# Side-chain substitutions in a minibinder against a SUKH-1 protein

The surface covered by this binder is built largely from loops, flanked by a helical stretch bearing neighboring tyrosines and by an aspartate on a strand. It mixes exposed rings and aliphatic side chains with charged groups. It belongs to an SMI1/KNR4 family (SUKH-1) protein from Streptosporangiales, possibly a single domain of that protein. All structures and outcomes described here come from a structural model and remain unverified by measurement.

Target sequence: MNITEINGLPLPRELLDLLDSGRWRVPDDRARLAEVFGDRPVQPVFYQVDLMLSENAAWAGETSPYYLGEPDPIRPPGDIDPRRSLLIGDLGPDLPFALDYRGPGEPGVCYLASWGDRWVTVAESVADLAVRCGL

Starting binder sequence: SEKEDVNLLSEIFKEAFKYMKENNYSDEALYYVRKARKLLSRNPKKRREFLKVAKGYSIEEILKIIIALGKNPDKPIEEVKEIAKKQ

Predicted structure:
């Protein structure tokens, strides 16, 4: 499947390359993955295109308030904006991580931290995430 | 209100995850706690029933109920509470 965007948001070239080469997958080194995110993964998933499409189908329009993290009046709606983000994986279960398109340049990577039910930044880009995770 | 319930649920899970981290809970326990959080975040009726039960317990006792709920997601909260007492 040759999808290059989801919900009108372009997938980064680095992510497309990782998907196409089979490197977008959960790394074997789970301790390293845990250090990158600051939470212990349990049955994590790096979404392939089909799952990425299905998870994002409801994300922008039907997301429970529980998943929105902290509000931020300077950068509304807050920690994340479902209309300007794409879910790309989950540390499992229910710790999604996403691309955030609200800044200039490449979208950063954030995830829903279990500690405060808020989104935190873990990487500046997919390329940065790939280096941190050893993909 | 639903907003109030969501805020209280968030505080309970924040405390539960802190307690688990401090007490070195297993990956299996963490799996079930995260499943329970997902269920409660998406099901307002079960969320409210859970919150009513949780008011009477310590975080350690609440965590036992949370883990039991993750293992038994289709059971009523009162039944899950009784299951948790046996573990």
């Amino acid at each position: 499947m040759n999808i290059t965007e989801i919900n009108g948001l372009p997938l980064p070239r680095e992510l497309l390359d990782l998907l196409d080469s089979g490197r977008w997958r959960v790394p074997d080194d789970r301790a390293r993955l845990a250090e990158v995110f600051g939470d212990r993964p349990v049955q994590p998933v790096f979404y392939q295109v089909d799952l990425m499409l299905s998870e994002n189908a409801a994300w922008a329009g039907e997301t429970s308030p529980y998943y929105l993290g902290e509000p931020d009046p300077i950068r509304p709606p807050g920690d994340i904006d479902p209309r300007r983000s794409l879910l790309i994986g989950d540390l499992g279960p229910d710790l999604p991580f996403a691309l955030d398109y609200r800044g200039p340049g490449e979208p950063g990577v954030c995830y829903l931290a279990s500690w405060g039910d808020r989104w935190v930044t873990v990487a500046e880009s997919v390329a940065d995430l790939a280096v941190r995770c050893g993909l | 209100s639903e907003k109030e319930d969501v805020n209280l649920l968030s505080e309970i899970f924040k405390e539960a995850f802190k307690y688990m981290k401090e007490n070195n809970y297993s990956d299996e326990a963490l799996y079930y706690v995260r499943k329970a959080r997902k269920l409660l975040s998406r099901n307002p009726k079960k969320r409210r029933e859970f919150l009513k039960v949780a008011k009477g317990y310590s975080i350690e006792e609440i965590l036992k109920i949370i883990i039991a709920l993750g293992k038994n997601p289709d059971k009523p909260i009162e039944e899950v509470k009784e299951i948790a007492k046996k573990q």

The 87-residue binder initially engages the target mainly through helix 2. Its D27 pairs with target R40, its Y31, R34 and K35 surround target P93, and its R37 reaches target Y66 and D94. From helix 1, K21 rests against target W115. Each variant is made from, and compared with, the best design so far, called the incumbent.

## F to L at position 17

When F to L at position 17 is applied, predicted binding stays about the same. In helix 1, the binder's F17 only grazes target S114, whereas L17 lies against target W115. The new nonpolar contact brings no evident advantage, and the starting design remains the incumbent.

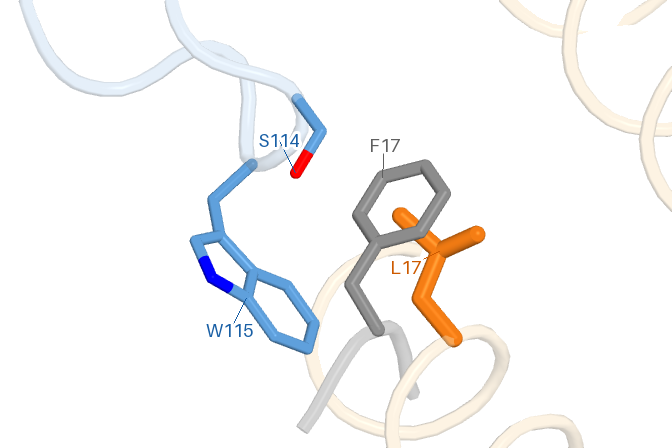
F to L at position 17 beside target S114 and W115, with the old side chain gray, the new one orange and target residues blue. Here and below, any dashes link polar atoms that lie close in one sampled model; some don't hold up in repeat predictions, and the text doesn't count them.

## L to I at position 9, K to L at 14, R to E at 34 and K to E at 38

Per the model, these substitutions probably impair recognition of the target, and they are discarded. The variant cannot be placed reliably. Binder R34 loses its known footing on target G92, P93 and L95, and both new glutamates fall near the acidic target D94. Repulsion is plausible, although no substitution is isolated.

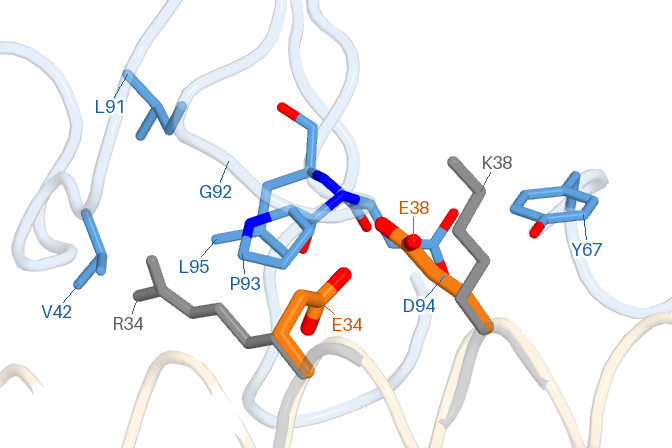
R to E at positions 34 and 38, laid onto the earlier design's pose, near target G92, P93, D94 and L95.

## K to E at position 18, R to A at 34, K to A at 35 and R to Q at 42

The predicted consequence of this set is weakened binding, again without a dependable pose, and the incumbent stands. In the incumbent, positions 18 and 42 make no lasting contact, while R34 and K35 both lean on target P93. Alanines may be too short to cover that proline, though the overall loss of positive charge could also matter.

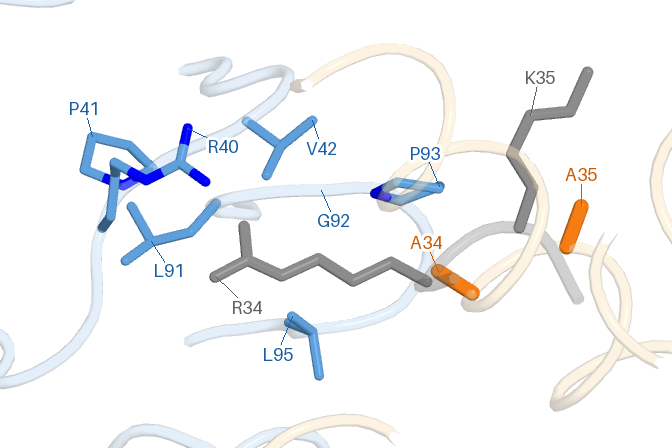
R to A at position 34 and K to A at 35, near target G92, P93 and L95.

## S to D at position 26 and R to Y at 37

The model places this pair below the incumbent, with the binding mode unresolved, so neither is kept. Binder S26, in a loop, only brushes target R40. Binder R37 lies against target Y66 and forms a salt bridge with target D94. Tyrosine cannot reproduce that ionic link, which makes it the likelier cause.

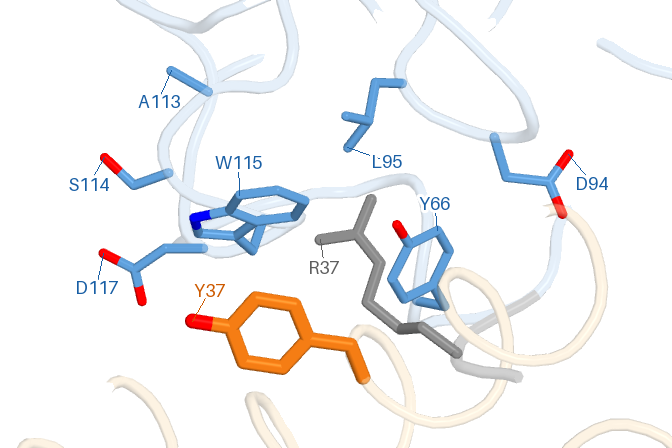
R to Y at position 37, near target Y66, D94 and W115.

## R to Y at position 34

From what the model says, R to Y at position 34 likely has little effect on binding, and it is not adopted. The tyrosine gives up a hydrogen bond to the target G92 backbone but keeps target P93 and L95 and adds V42 and S114. Binder K38 meanwhile bonds to the P93 backbone. Arginine thus appears replaceable here.

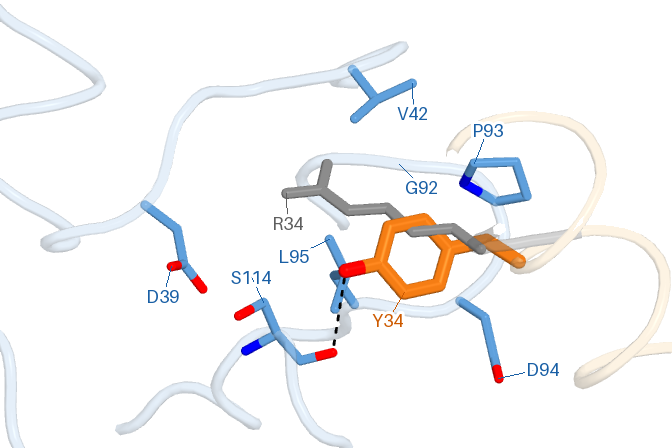
R to Y at position 34, near target V42, G92, P93, L95 and S114.

## S to V at position 41

When S to V at position 41 is applied, predicted binding strengthens greatly, and this variant becomes the incumbent. The serine in helix 2 hardly reaches target Y67, while valine nestles against both Y66 and Y67. Its methyl groups presumably suit these aromatic rings better than a hydroxyl does. Neighboring binder R42 also gains contact with target Y67 and a salt bridge with target E62.

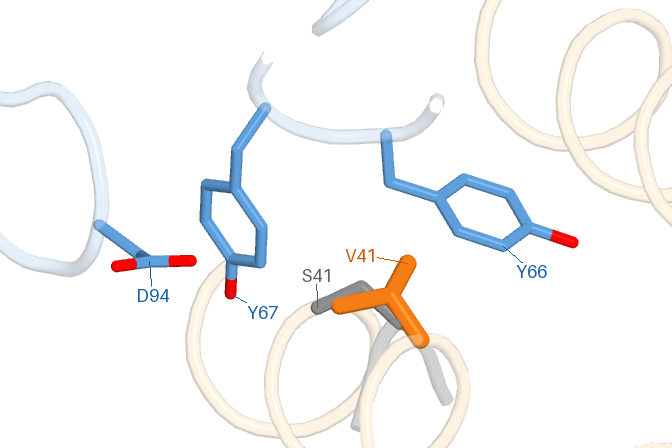
S to V at position 41, beside target Y66, Y67 and D94.

## S to I at position 10 and K to R at 18

Per the model, this pair probably enhances recognition, and both substitutions enter the incumbent. Binder S10 skims target Y66, whereas I10 sits against Y66 and D117. Position 18 stays marginal to target W115, so added nonpolar cover from isoleucine is the likelier, though unisolated, explanation. Binder R37 gains hydrogen bonds to target Y66 and the S114 backbone, and binder R42 gains one to target Y67 while releasing E62.

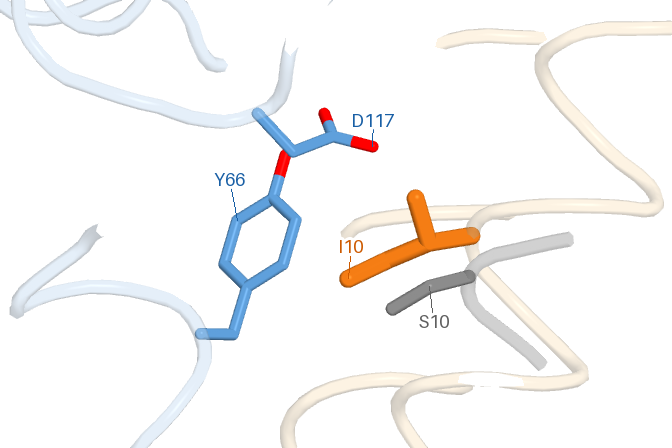
S to I at position 10, beside target Y66 and D117.

## F to L at position 17 and V to S at 41

The expected consequence of this pair is greatly weakened binding, and it is rejected. Binder L17 touches target W115 just as F17 does. Binder S41 still meets target Y66 and Y67 and even adds hydrogen bonds to S64 and Y67, so the contacts alone do not explain the decline. Since L17 was neutral earlier, suspicion falls on the loss of valine.

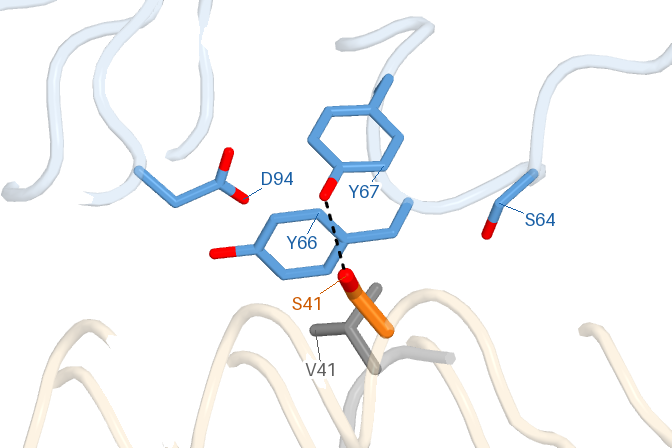
V to S at position 41, beside target S64, Y66 and Y67.

## F to K at position 17 and R to M at 37

Computation places this variant far below the incumbent and finds no trustworthy arrangement for it, so it is dropped. Binder F17 had covered target W115, and binder R37 had hydrogen-bonded to target Y66 and the S114 backbone. Methionine offers length without a hydrogen-bond donor, which may matter, but either substitution could contribute.

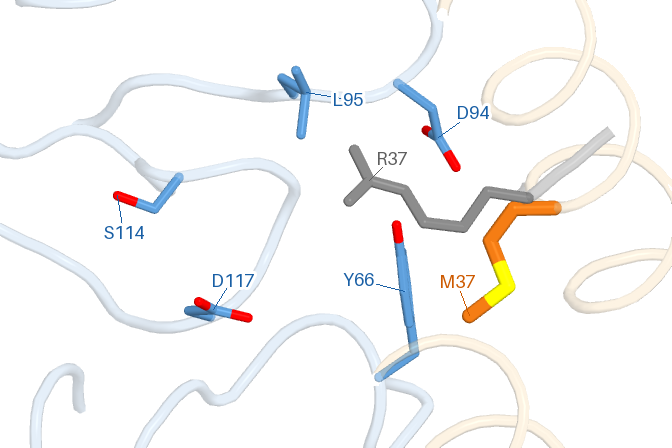
R to M at position 37, near target Y66, D94 and S114.

## F to K at position 17

From what the model says, F to K at position 17 alone likely diminishes binding, and the incumbent is retained. Lysine preserves contact with target W115 and adds a salt bridge to target D39 and a hydrogen bond to S114. These gains leave the result unexplained. The decline is milder than in the preceding variant, suggesting that M37 adds a penalty there.

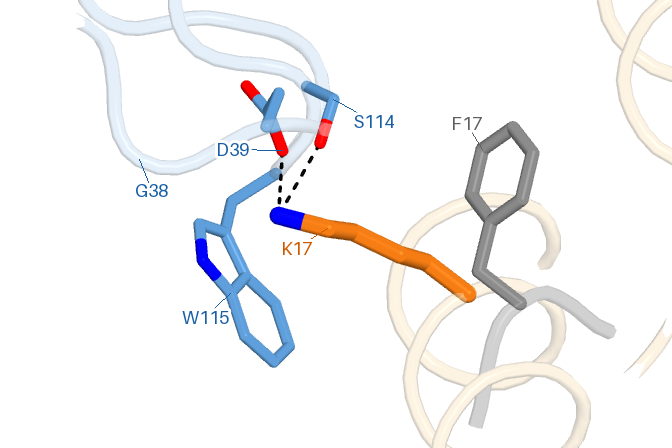
F to K at position 17, near target D39, S114 and W115.

## V to S at position 41

When V to S at position 41 is applied by itself, predicted binding weakens greatly, so valine stays. Serine remains against target Y66 and Y67, and a backbone hydrogen bond to target S64 appears. The reversal nevertheless mirrors the earlier gain, implying that the nonpolar character of this side chain matters more than mere proximity to the rings.

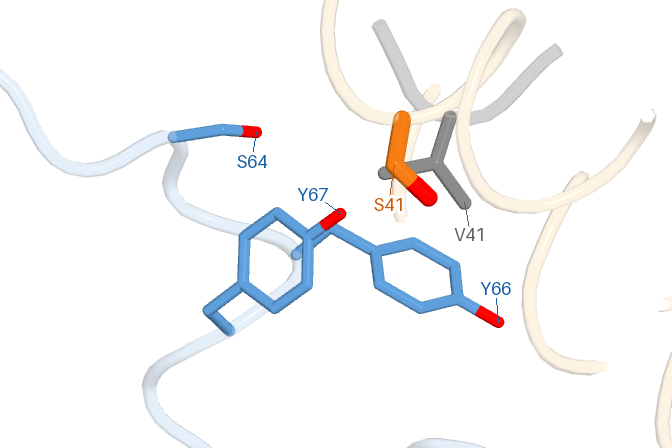
V to S at position 41, with target S64, Y66 and Y67.

## R to I at position 34

Per the model, R to I at position 34 probably impairs recognition severely, and it is set aside. In this incumbent, binder R34 pairs with target D39, bonds to the R40 and G92 backbones, and covers P93 and L95. Isoleucine reaches only P93 and D94, and binder V6, I10 and K14 each lose a contact. Because uncharged tyrosine was tolerated earlier, a poor fit of the beta-branched shape may count alongside the lost polar bonds.

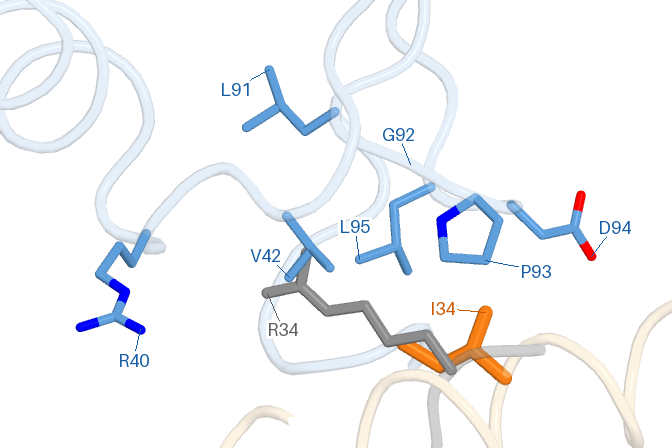
R to I at position 34, near target R40, G92, P93, D94 and L95.

## V to T at position 6 and R to Q at 42

The modelled consequence of this pair is weakened binding, and neither is carried forward. Binder T6 keeps the valine's contact with target Y66 and adds a hydrogen bond. Binder Q42 scarcely reaches target Y67, which arginine both lay against and bonded to. Either the shorter reach at 42 or the added polarity at 6 could be responsible.

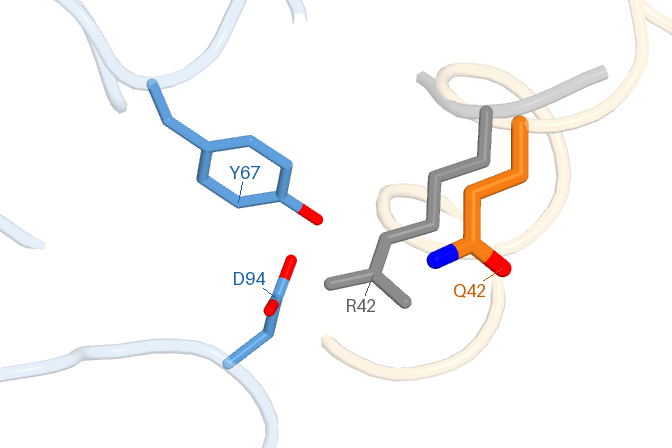
R to Q at position 42, near target Y67 and D94.

## L to F at position 30 and Y to F at 31

The prediction puts this pair below the incumbent, which is unchanged. Binder F31 retains the tyrosine's contacts with target V42, Q43 and P93. Binder F30 keeps target R40 but loses V42, hinting that a rigid ring fits less well than leucine, although the missing hydroxyl at 31 may also contribute.

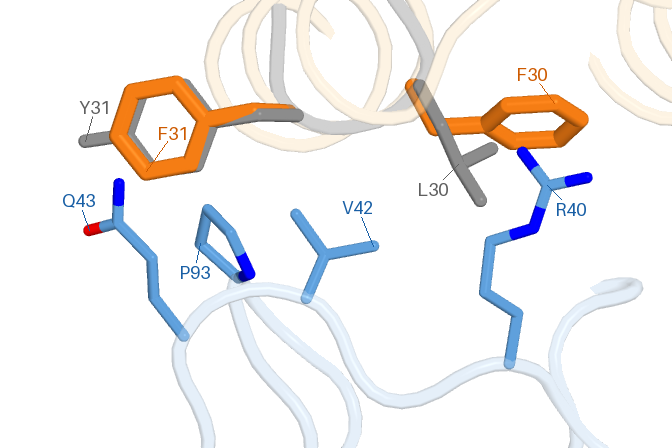
L to F at position 30 and Y to F at 31, near target R40, V42, Q43 and P93.

## I to F at position 10

From what the model says, I to F at position 10 likely diminishes binding sharply, and isoleucine is kept. Both side chains meet target Y66 and D117, so the contacts give no explanation. The larger ring may be awkward to accommodate between helix 1 and the target.

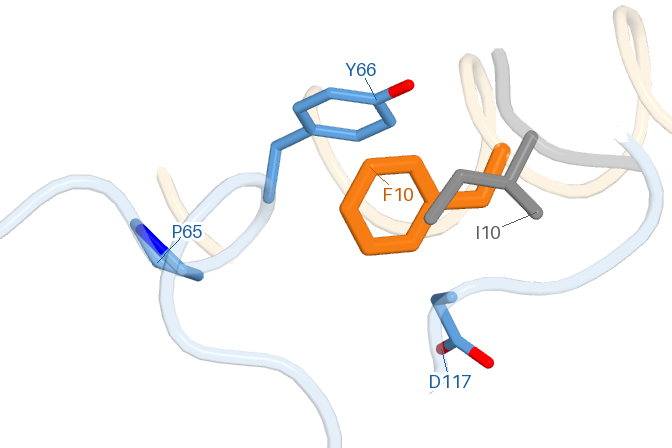
I to F at position 10, beside target P65, Y66 and D117.

## L to I at position 30 and R to F at 34

When both substitutions are applied, predicted binding weakens greatly, and the variant is discarded. Binder position 30 exchanges target R40 and V42 for W115. Binder F34 covers target P93, L95 and W115 but lacks the arginine's polar links. Binder Y25 also loses a backbone bond to target R40, suggesting that the pair loosens the hold on that loop.

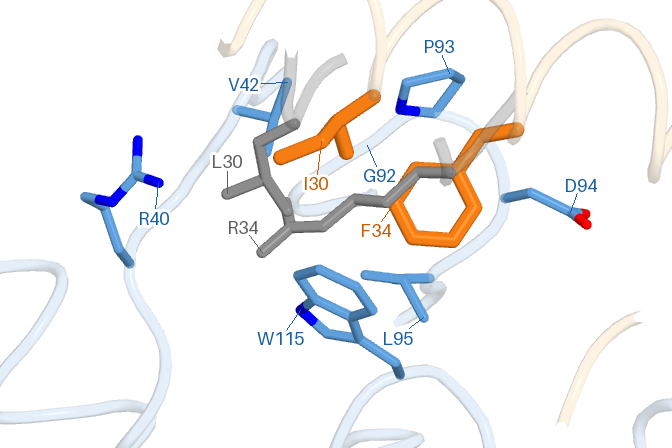
L to I at position 30 and R to F at 34, near target R40, V42, P93, L95 and W115.

## L to E at position 30, R to Y at 37, K to N at 38 and V to I at 41

Per the model, this set probably impairs recognition severely, leaving no credible pose, and the incumbent stands. It puts a charge where binder L30 meets target V42, removes the basic side chains near target Y66 and D94, and enlarges binder V41. Blame cannot be apportioned, though Y37 also featured in an earlier decline.

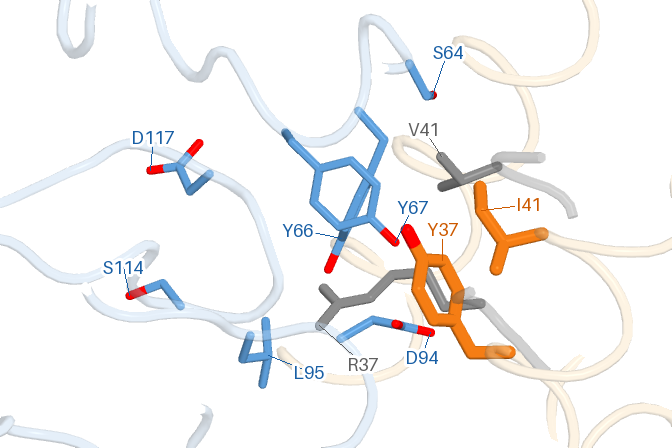
R to Y at position 37 and V to I at 41, near target Y66, Y67 and D94.

## F to K at position 17, R to L at 34, K to Y at 35 and R to K at 37

The predicted consequence of this set is strengthened binding, and it becomes the incumbent. Binder L34 trades the arginine's polar bonds for nonpolar contact spanning target V42, P93, L95 and W115. Binder K17 pairs with target D39, the former partner of R34, while still touching W115. Binder K37 keeps the hydrogen bond to target Y66 and now lies against W115, whereas binder Y35 only skirts target P93. In helix 1, E2 and V6 reach target P65, and F13 reaches W115.

K17 was unfavorable alone, so its value appears to depend on context, perhaps on D39 being vacated. No single substitution can be credited.

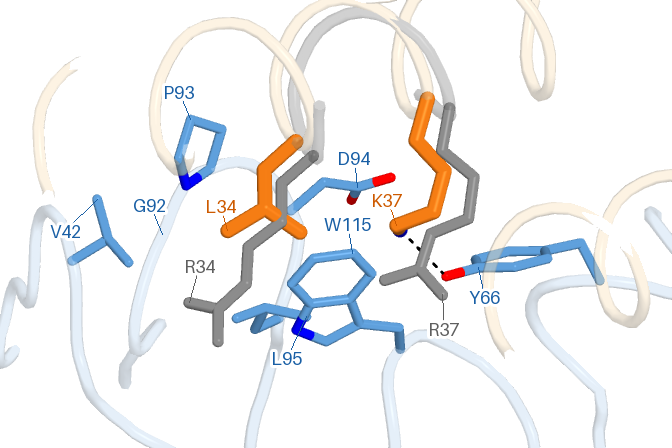
R to L at position 34 and R to K at 37, near target V42, Y66, P93, L95 and W115.

## E to G at position 2, I to L at 10, F to Y at 13 and K to V at 17

The model ranks this set far below the incumbent, and it is rejected. Binder G2 and Y13 lose target P65 and W115, respectively. Binder L10 keeps target Y66 but not G116, and binder V17 keeps W115 but cannot pair with D39. Together, these losses suggest that helix 1 loses much of its grip.

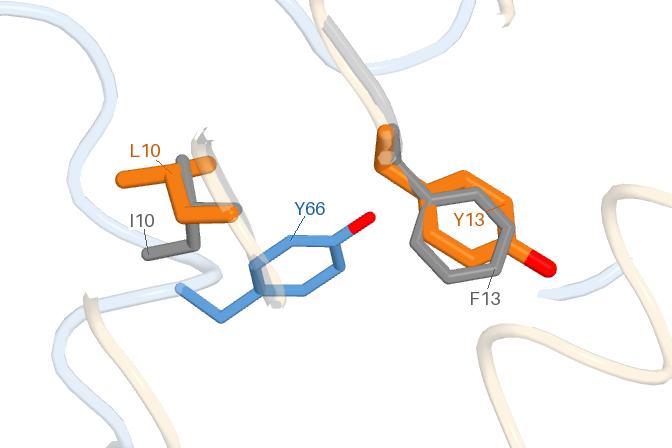
I to L at position 10 and F to Y at 13, near target Y66, with the old binder laid onto the new pose.

## The resulting design and the preferences of the target

The best design overall carries I10, K17, R18, L34, Y35, K37 and V41 in place of the starting residues. It is predicted to bind far better than the start, with a confidently modelled interface.

Final binder sequence: SEKEDVNLLIEIFKEAKRYMKENNYSDEALYYVLYAKKLLVRNPKKRREFLKVAKGYSIEEILKIIIALGKNPDKPIEEVKEIAKKQ

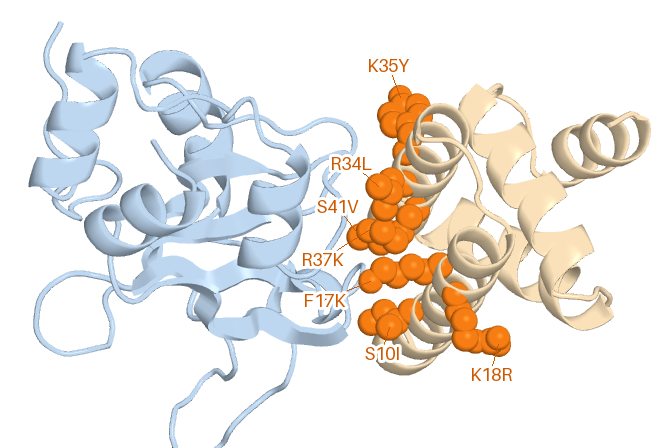
The final complex, with the target pale blue, the binder pale orange and side chains that differ from the start as orange spheres.

The predictions favor compact nonpolar side chains against target Y66 and Y67. Valine at binder position 41 has the clearest support, followed by isoleucine at 10. Target W115 forms a second focus, surrounded by binder F13, K17, L30, V33, L34 and K37, with L34 extending to target V42, P93 and L95, and binder Y31 covering target Q43 and P93.

Around these patches, the model favors long basic side chains: lysine or arginine at binder position 37 to bond with target Y66, arginine at 42 for Y67 and D94, and lysine at 14 for D117. Binder D27 complements target R40. Lysine at 17, pairing with target D39, is favored only within the combination that includes L34.

The predictions disfavor serine at 41, phenylalanine at 10, isoleucine at 34 and lysine introduced alone at 17. Less certainly, since the evidence comes from combinations, they argue against uncharged residues at 37 and 42, acidic ones near target D94, and replacing leucine at 30. Added hydrogen bonds are not in themselves a sign of better predicted binding.